# Shaping a nanobody against a Saccharibacteria mobilization protein

The target is a mobilization protein from Candidatus Saccharibacteria, possibly one domain of it: MSENSEIAVLKANYRETNRSIKEAKAKHDLIRAEYDATIKRHSAFYGPIERLRIQLAAENLKSKPHRNLIATLNRELDSLLKEQGIVKSEIENLMRKKNRAFSEIQTQRTKLKKLDEKIRSKSGDLEPYKKPRKFNF

The starting nanobody, numbered sequentially along its chain, is: QLQLVETGGGLVKPGGSLRLSCVVSGFLVGDSDMAWVRQAPGKELEWVSSIIQLDGATYYEDSVKGRFTISTDNAKNTLYLQMSSLKPEDTAVYYCARAEPGSRSKFYWGQGTQVTVSS

Modelled complex:
């Protein structure tokens, strides 16, 4: 394979790797947006859960607690805690997906750097391109 | 033995500001999930704000979001509630509370401090 053909193949691979990086970044951004939205959903459980915990604490301190109310508040609290746990599991899954997407970006960036080094080495030019002189004698 | 002592309450006009303090002893404020709870005259206890020991995350009841700020000073072993843009409906006795680890409904309470917002 001629040296010019080798450089052309490397440059094509460089362009393909750049396209792959753009695609990986777009995927990472979508996962990040879903992760951020799911974090907000998880955080929204805190207020309702604390309100129920405080209501239970207040009722348990009364000299004559309402047993039916305590049972109802406990059922509602159990339901909210279960739902929050499901959202937490979604967050954990999204974190893993986000981390994998980020690692793919870094892998492609390393590949791009190696391609750039090979192209520069085969071009015999480790310095920036210089404008050619207008005449030679 | 655990003690929680609230101070900083008083009479303030609508739109005014107050900072409540809760000095704790018998435990480190930074090692516990801490809360502010209030009780308006003739009403049930209402959760106001919490700060979570693990990561310092803060949470607020919807009616106080953007107006109140919970914080701690570990060196002084003190919990704070900075209140601004106060409204008559914020009138209540404010209590500092420590959630008992492993319990869903047990808290240790202070004696409370009165906040009155009067037009």
């Amino acid at each position: 394979m001629s040296e010019n053909s080798e450089i052309a193949v490397l440059k094509a691979n460089y362009r393909e790797t750049n396209r792959s990086i753009k695609e990986a970044k777009a995927k990472h951004d979508l996962i990040r947006a879903e992760y951020d939205a799911t974090i907000k959903r998880h955080s929204a459980f805190y207020g309702p859960i604390e309100r129920l915990r405080i209501q239970l604490a207040a009722e348990n301190l009364k000299s004559k607690p309402h047993r039916n109310l305590i049972a109802t508040l406990n059922r509602e609290l159990d339901s909210l805690l279960k739902e929050q746990g499901i959202v937490k599991s979604e967050i954990e899954n999204l974190m893993r997906k986000k981390n994998r997407a980020f690692s793919e970006i870094q892998t492609q960036r390393t590949k791009l750097k190696k391609l750039d080094e090979k192209i520069r080495s085969k071009s015999g030019d480790l310095e920036p391109y210089k404008k050619p002189r207008k005449f030679n004698f | 033995q655990l003690q929680l002592v609230e101070t900083g309450g008083g009479l303030v006009k609508p739109g005014g500001s107050l900072r409540l303090s809760c000095v704790v002893s018998g435990f480190l404020v930074g090692d516990s999930d801490m809360a502010w709870v209030r009780q308006a005259p003739g009403k049930e206890l209402e959760w106001v704000s919490s700060i979570i020991q693990l990561d310092g995350a803060t949470y607020y009841e919807d009616s106080v979001k953007g107006r109140f700020t919970i914080s701690t000073d570990n060196a002084k072993n003190t919990l704070y509630l900075q209140m601004s843009s106060l409204k008559p409906e914020d009138t209540a006795v404010y209590y500092c509370a420590r959630a008992e680890p492993g319990s869903r409904s047990k808290f240790y309470w202070g004696q409370g401090t009165q906040v009155t917002v009067s037009s």

All structures and binding outcomes here are computed predictions, with no laboratory measurement behind them.

## Position 104 and the CDR2 loop

What is the predicted binding outcome of Arg104Asn, in the binder's CDR3 loop? A reduction. Arg104 forms a salt bridge with the target's Asp78, rests against its Leu77 and makes a backbone hydrogen bond to its Arg53. With asparagine, no reliable binding arrangement emerges. The shorter, neutral side chain probably cannot stand in for that charge pair, and the starting design remains the parent sequence.

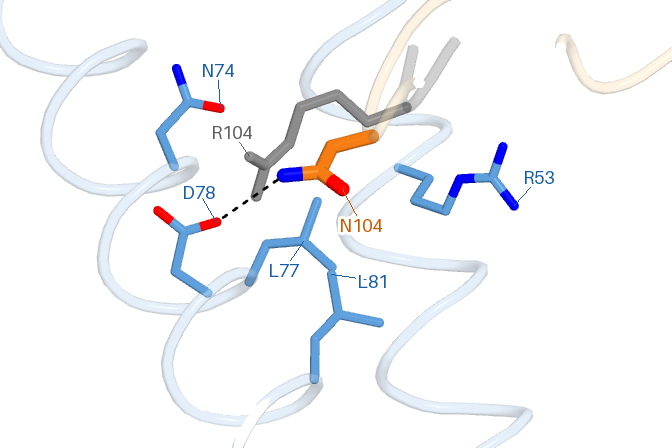
Arg104Asn, with the old side chain in gray, the new one in orange, and target residues including Arg53, Leu77 and Asp78 in blue. These views use one predicted model apiece and draw its polar contacts as dashes; the description keeps to bonds found in a majority of the models.

Would Leu54Asp, in CDR2, be a step backward for this binder? No, it is a predicted step forward, and the variant becomes the parent sequence. Neither side chain touches the target steadily. Elsewhere, the binder's Arg104 gains a hydrogen bond to target Asn74, while its Tyr59 loses touch with target Ser43. The benefit may be indirect, perhaps because aspartate suits an exposed loop better than leucine does.

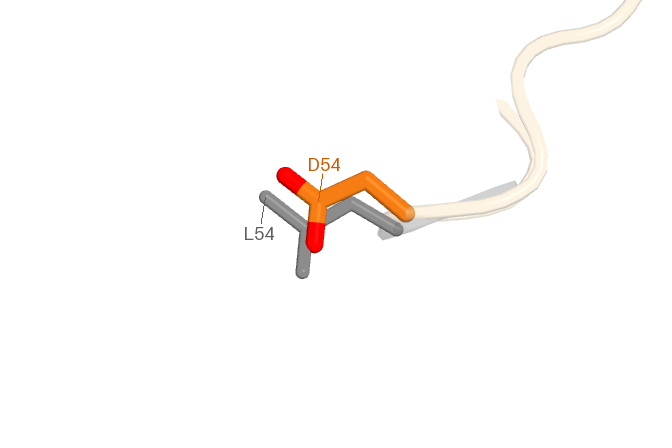
Leu54Asp, with no target residue close enough to draw.

## Position 105 in CDR3

Does Ser105Val hurt binding? Yes, it is predicted to hurt. In the parent sequence, Ser105 lies against target Leu56 and hydrogen-bonds to target Asn60. Valine keeps the first contact but has no hydroxyl for the second, which may explain the drop. A new salt bridge from binder Glu44 to target Lys62 and renewed contact between binder Tyr59 and target Ser43 do not make up the difference.

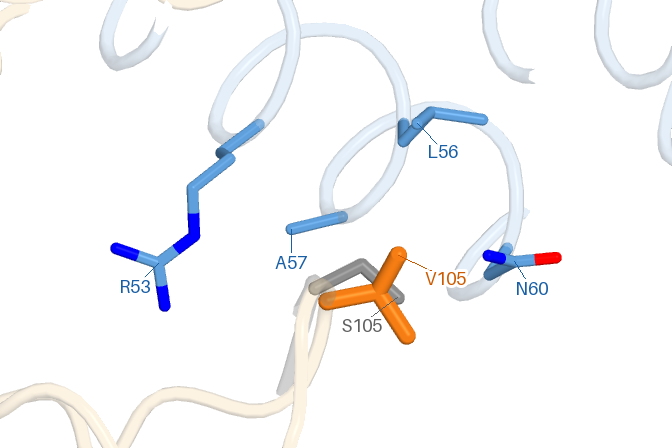
Ser105Val beside the target's Arg53, Leu56, Ala57 and Asn60.

True or false: the Ser105Met variant would outperform the parent sequence? False, it is expected to underperform. Methionine reaches both Leu56 and Asn60 on the target, but the hydrogen bond is again missing. A small polar side chain seems to serve this spot better than extra hydrophobic surface, and serine stays.

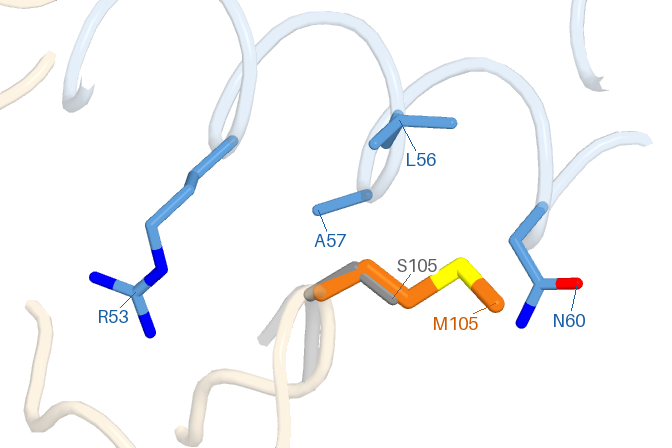
Ser105Met beside the target's Arg53, Leu56, Ala57 and Asn60.

## Position 59 and the CDR1 loop

What does Tyr59Trp, in CDR2, do to predicted binding? It causes a large reduction. Tyr59 sits against the target's Tyr46, whereas the tryptophan variant has no convincing placement on the target. Both side chains are aromatic, so the trouble may be the bulk of the double ring.

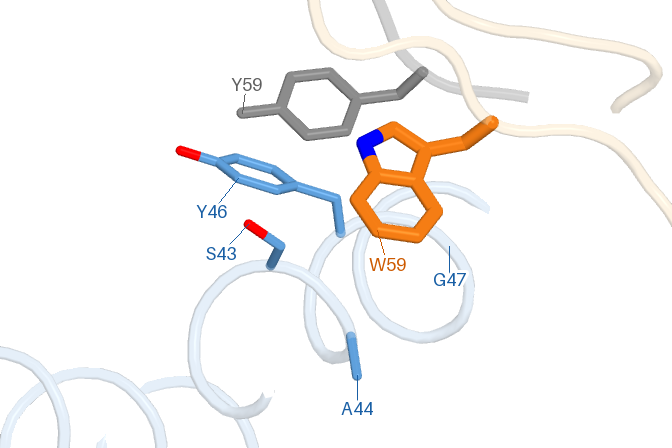
Tyr59Trp near the target's Ser43, Ala44, Tyr46 and Gly47.

Would Leu28Thr + Ser32Tyr, both in CDR1, set the binder back? No, modelled binding moves forward, and both replacements join the parent sequence. Neither position holds a steady target contact before or after, though binder Tyr59 regains its contact with target Ser43. The contacts explain little here, and neither replacement can take the credit alone.

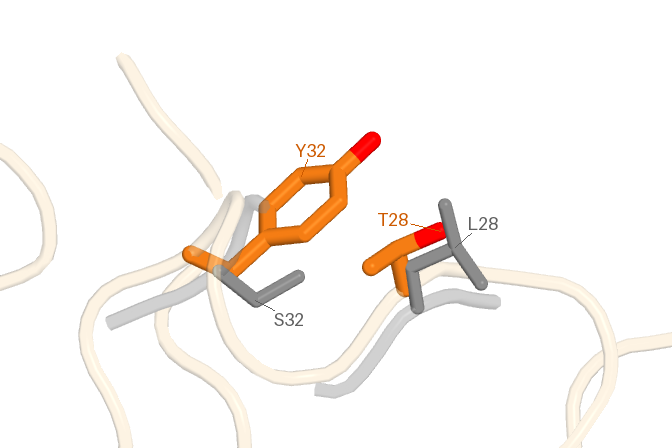
Leu28Thr + Ser32Tyr, with no target residue close enough to draw.

## CDR3 positions 103 to 105, alongside CDR2

Does Asp55Glu + Arg104Ile hurt binding? Yes, predicted binding suffers. Position 55, in CDR2, has no lasting target contact in either form. Ile104 keeps the backbone hydrogen bond to target Arg53 and touches the target's Leu77 and Leu81, but gives up arginine's links to its Leu56, Asn74 and Asp78. The lost polar bonds are the likeliest cause, although the two replacements are not tested separately.

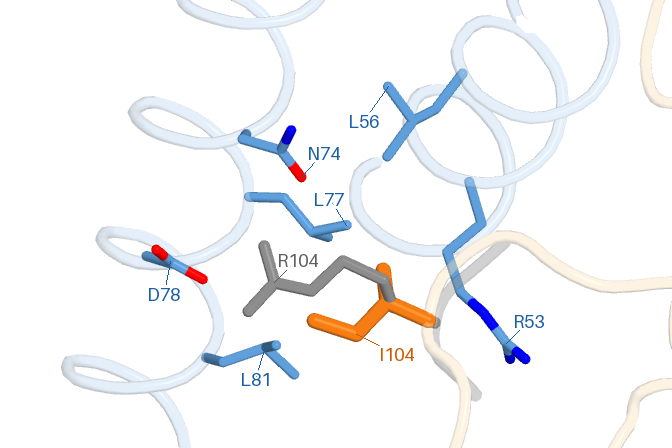
Arg104Ile among the target's Asn74, Leu77, Asp78 and Leu81.

True or false: Ser103Asp + Arg104Gly would beat the parent sequence? False, it is predicted to fall far short. Both original residues make backbone hydrogen bonds to target Arg53, and the variant finds no dependable fit. Glycine removes the side chain that reaches the target's Asn74 and Asp78, while aspartate adds negative charge to a loop facing that same Asp78. Either could contribute.

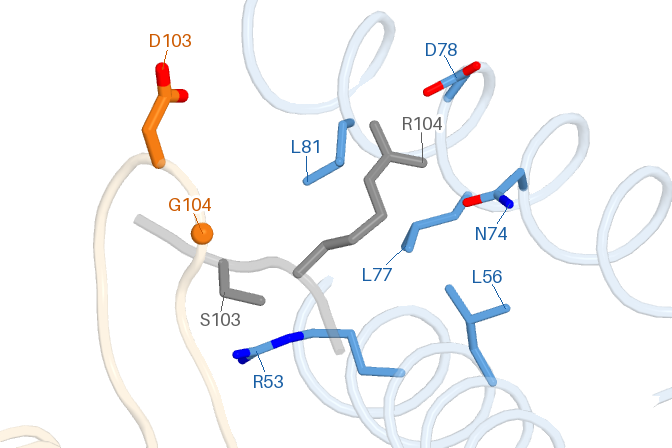
Ser103Asp + Arg104Gly laid onto the parent sequence's pose, near the target's Arg53, Asn74 and Asp78.

What is the computed outcome of Ile52Leu + Arg104Trp? A large reduction in binding. In the parent sequence, Ile52 in CDR2 leans on target Tyr46 and Arg104 pairs with target Asp78. The variant's placement is too uncertain to assign contacts. Tryptophan is large but rigid and uncharged, so it is plausibly a poor substitute for arginine, though leucine may share the blame.

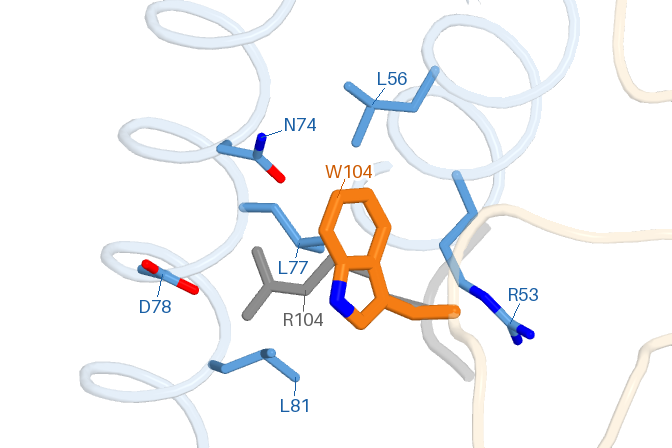
Arg104Trp among the target's Leu56, Asn74, Leu77 and Asp78.

Would Arg104Ser on its own be a step backward? Yes, predicted binding worsens sharply, and the complex has no well-defined arrangement. Serine can form hydrogen bonds, but it probably lacks the length to lie along the target's Leu56 and Leu77, and it has no charge to offer its Asp78.

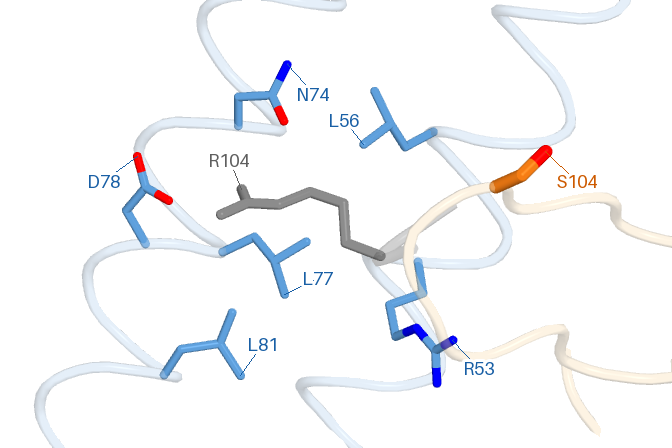
Arg104Ser laid onto the parent sequence's pose, near the target's Leu56, Leu77 and Asp78.

Does Arg104Lys + Ser105Leu harm binding? Yes, the predicted harm is severe. Lysine preserves the contacts with the target's Arg53, Asn74, Leu77 and Asp78, losing only Leu56, which the binder's Leu105 touches just as serine does. Such similar contacts do not account for so large a drop. Arginine's broad, flat charged group may matter, or leucine may be unwelcome at 105, as valine and methionine are.

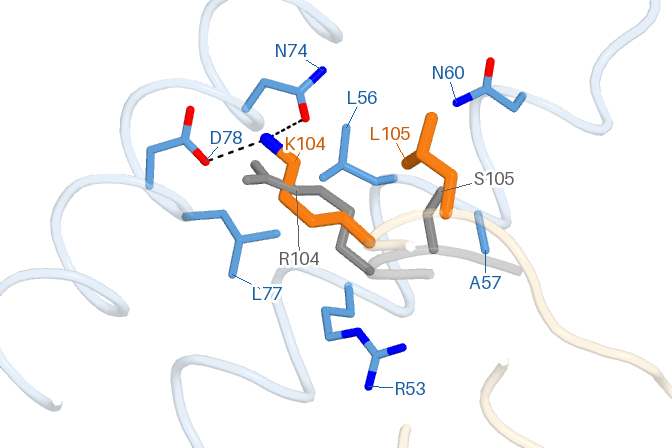
Arg104Lys + Ser105Leu beside the target's Leu56, Asn60, Asn74 and Asp78.

True or false: Ser103Tyr would bind better than the parent sequence? False, the two are predicted to tie. Serine's backbone hydrogen bond to target Arg53 gives way to a glancing touch, while binder Ser105 picks up contact with target Ala57. Position 103 appears more tolerant than its neighbors at 104 and 105, but the replacement is not kept.

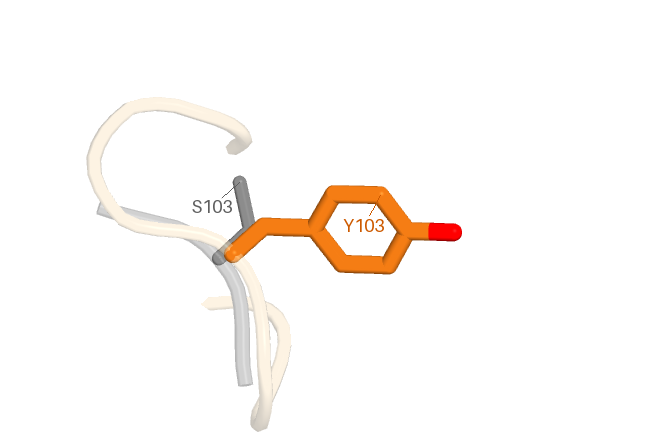
Ser103Tyr, with no target residue close enough to draw.

## Aromatic and charged contacts in CDR2 and CDR3

What happens to modelled binding with Tyr59Ile? There is no meaningful shift, so tyrosine stays. Isoleucine still touches the target's Tyr46 and trades its Ser43 for its Glu50. Binder Ser50 also gains packing and a hydrogen bond with that glutamate, and binder Asp33 forms a salt bridge with target Arg53. These gains may offset the loss of the ring, which seems dispensable here.

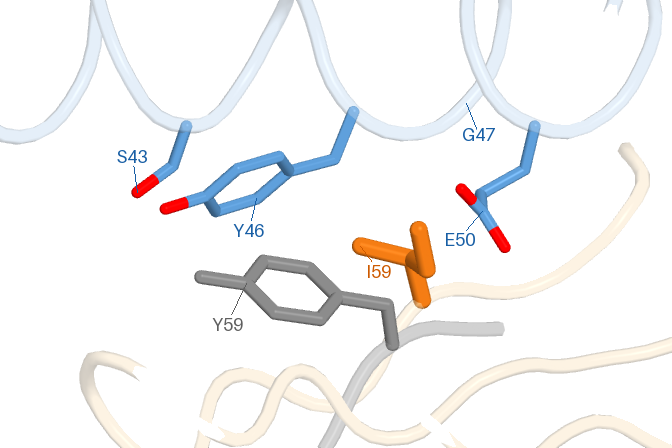
Tyr59Ile near the target's Ser43, Tyr46, Gly47 and Glu50.

Would Arg104Asp be a setback? Yes, binding is expected to be far worse. Arginine's network of contacts gives way to a complex with no trustworthy geometry. Aspartate is short and negative, so it would likely repel target Asp78, the residue that arginine attracts.

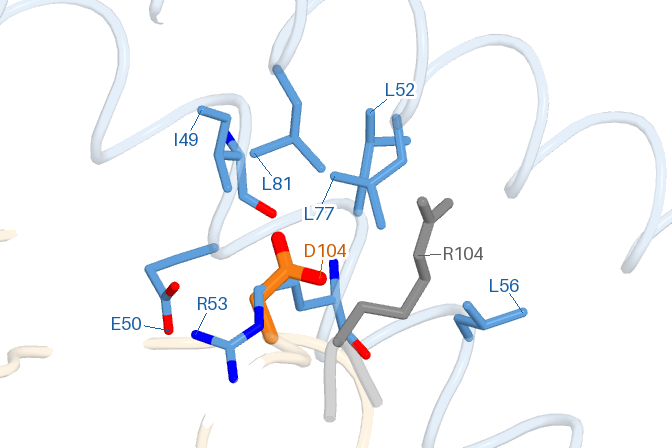
Arg104Asp laid onto the parent sequence's pose, near the target's Arg53, Leu56, Leu77 and Leu81.

Does Phe107Ile, in CDR3, hurt binding? Yes, and the predicted loss is large. The phenylalanine ring covers the target's Arg53, Ile54 and Ala57, while isoleucine reaches only Ala57. A new contact between binder Trp109 and target Leu61 does not compensate. Being hydrophobic is apparently not enough, and the ring's breadth probably lets it span this stretch of helix.

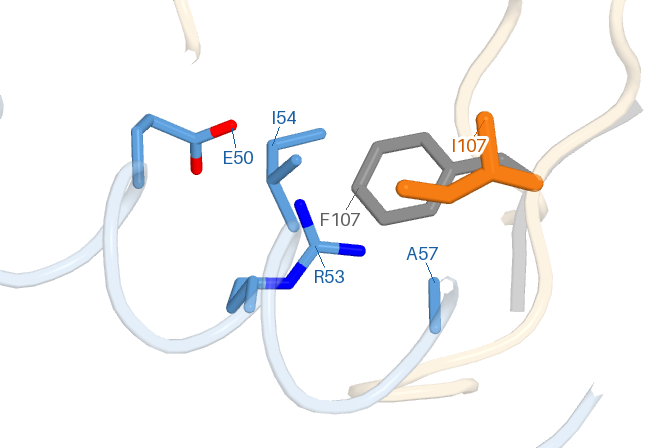
Phe107Ile against the target's Glu50, Arg53, Ile54 and Ala57.

## CDR2 positions 50 and 52, alongside 104

True or false: Ser50Arg + Arg104Glu would outperform the parent sequence? False, its predicted binding is far weaker. The parent sequence tucks Ser50 against target Tyr46 and pairs Arg104 with target Asp78, but the variant settles into no clear position. Glutamate reverses the charge at 104, and arginine may crowd position 50. Their effects cannot be separated.

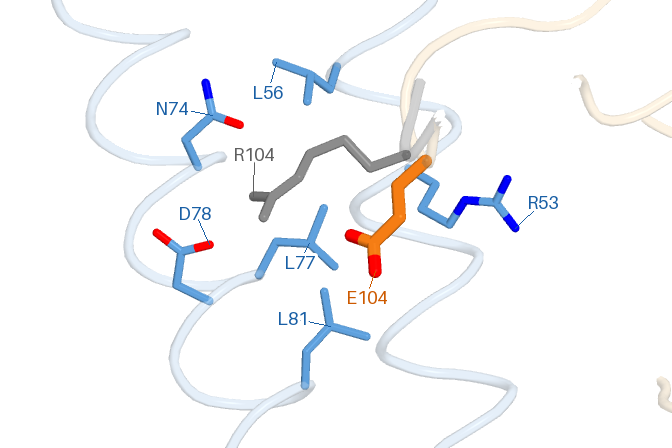
Arg104Glu laid onto the parent sequence's pose, near the target's Asn74, Leu77 and Asp78.

What is the predicted binding outcome of Ser50Pro? A steep reduction. Where serine sits against target Tyr46, proline leaves no credible bound structure. Proline restricts the backbone and lacks an amide hydrogen, so it may distort the strand that supports CDR2.

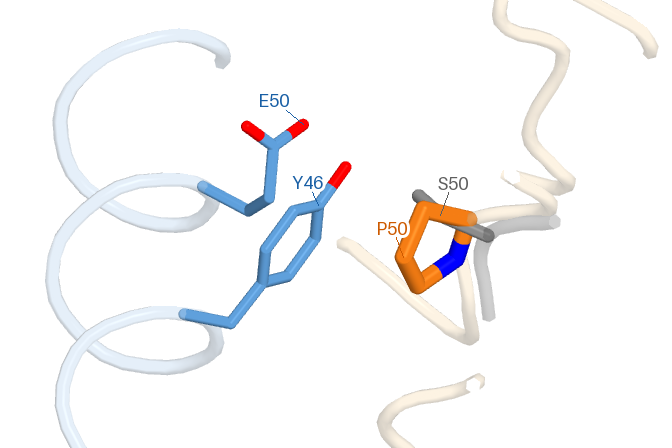
Ser50Pro laid onto the parent sequence's pose, near the target's Tyr46 and Glu50.

Would Ile52Phe be a step backward? No, it is a step forward in predicted binding, and the replacement is kept. Isoleucine touches only the target's Tyr46, whereas phenylalanine also reaches its Glu50. Binder Ser50 gains packing and a hydrogen bond with that glutamate, and binder Ser105 hydrogen-bonds to target Asn60, although binder Tyr59 loses target Ser43. The larger ring plausibly seats CDR2 more snugly on the helix.

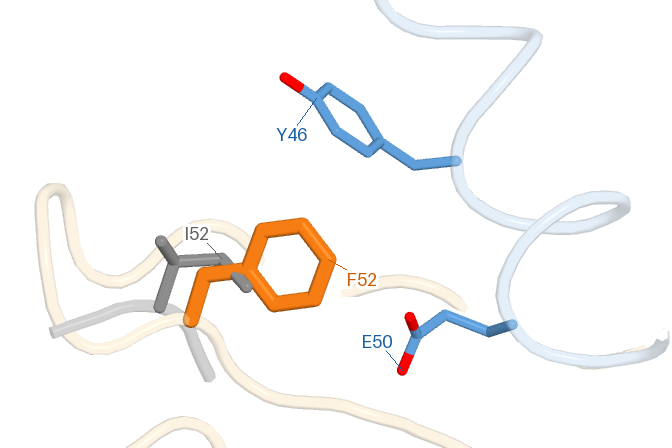
Ile52Phe beside the target's Tyr46 and Glu50.

## The whole interface

The best design overall carries Leu28Thr + Ser32Tyr + Ile52Phe + Leu54Asp. It is predicted to bind far better than the starting nanobody, with moderate confidence in the modelled interface.

Its sequence is: QLQLVETGGGLVKPGGSLRLSCVVSGFTVGDYDMAWVRQAPGKELEWVSSIFQDDGATYYEDSVKGRFTISTDNAKNTLYLQMSSLKPEDTAVYYCARAEPGSRSKFYWGQGTQVTVSS

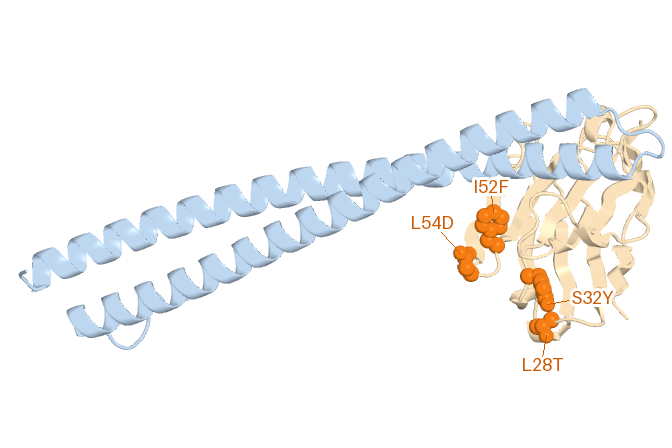
The whole final complex, with the target in pale blue, the binder in pale orange and the side chains that differ from the start as orange spheres.

On this mostly helical site, the predictions favor a CDR3 with arginine at 104, which can lie along the target's Leu77 while bonding to its Asn74 and Asp78. Every variant lacking that arginine fares worse. They also favor a small polar serine at 105, facing the target's Leu56 and Asn60, and a broad phenylalanine at 107, over its Arg53, Ile54 and Ala57.

In CDR2, the preferred partners for the target's Tyr46 and Glu50 are serine at 50, phenylalanine at 52, and tyrosine or isoleucine at 59. Away from direct contact, the binder's Asp54 and its Thr28 and Tyr32 pair are favored for reasons that remain unclear.

The framework supplies further contacts that no variant tests. The binder's Val37, Leu45, Trp47 and Trp109 present a hydrophobic face to the target's Ile54, Ala58, Leu61 and their neighbors, while binder Glu44 and Glu61 pair with target Lys62 and Arg51, respectively.

The predictions argue against removing or reversing the binder's charge at 104, adding hydrophobic bulk at 105, giving up the ring at 107, and placing tryptophan at 59 or proline at 50.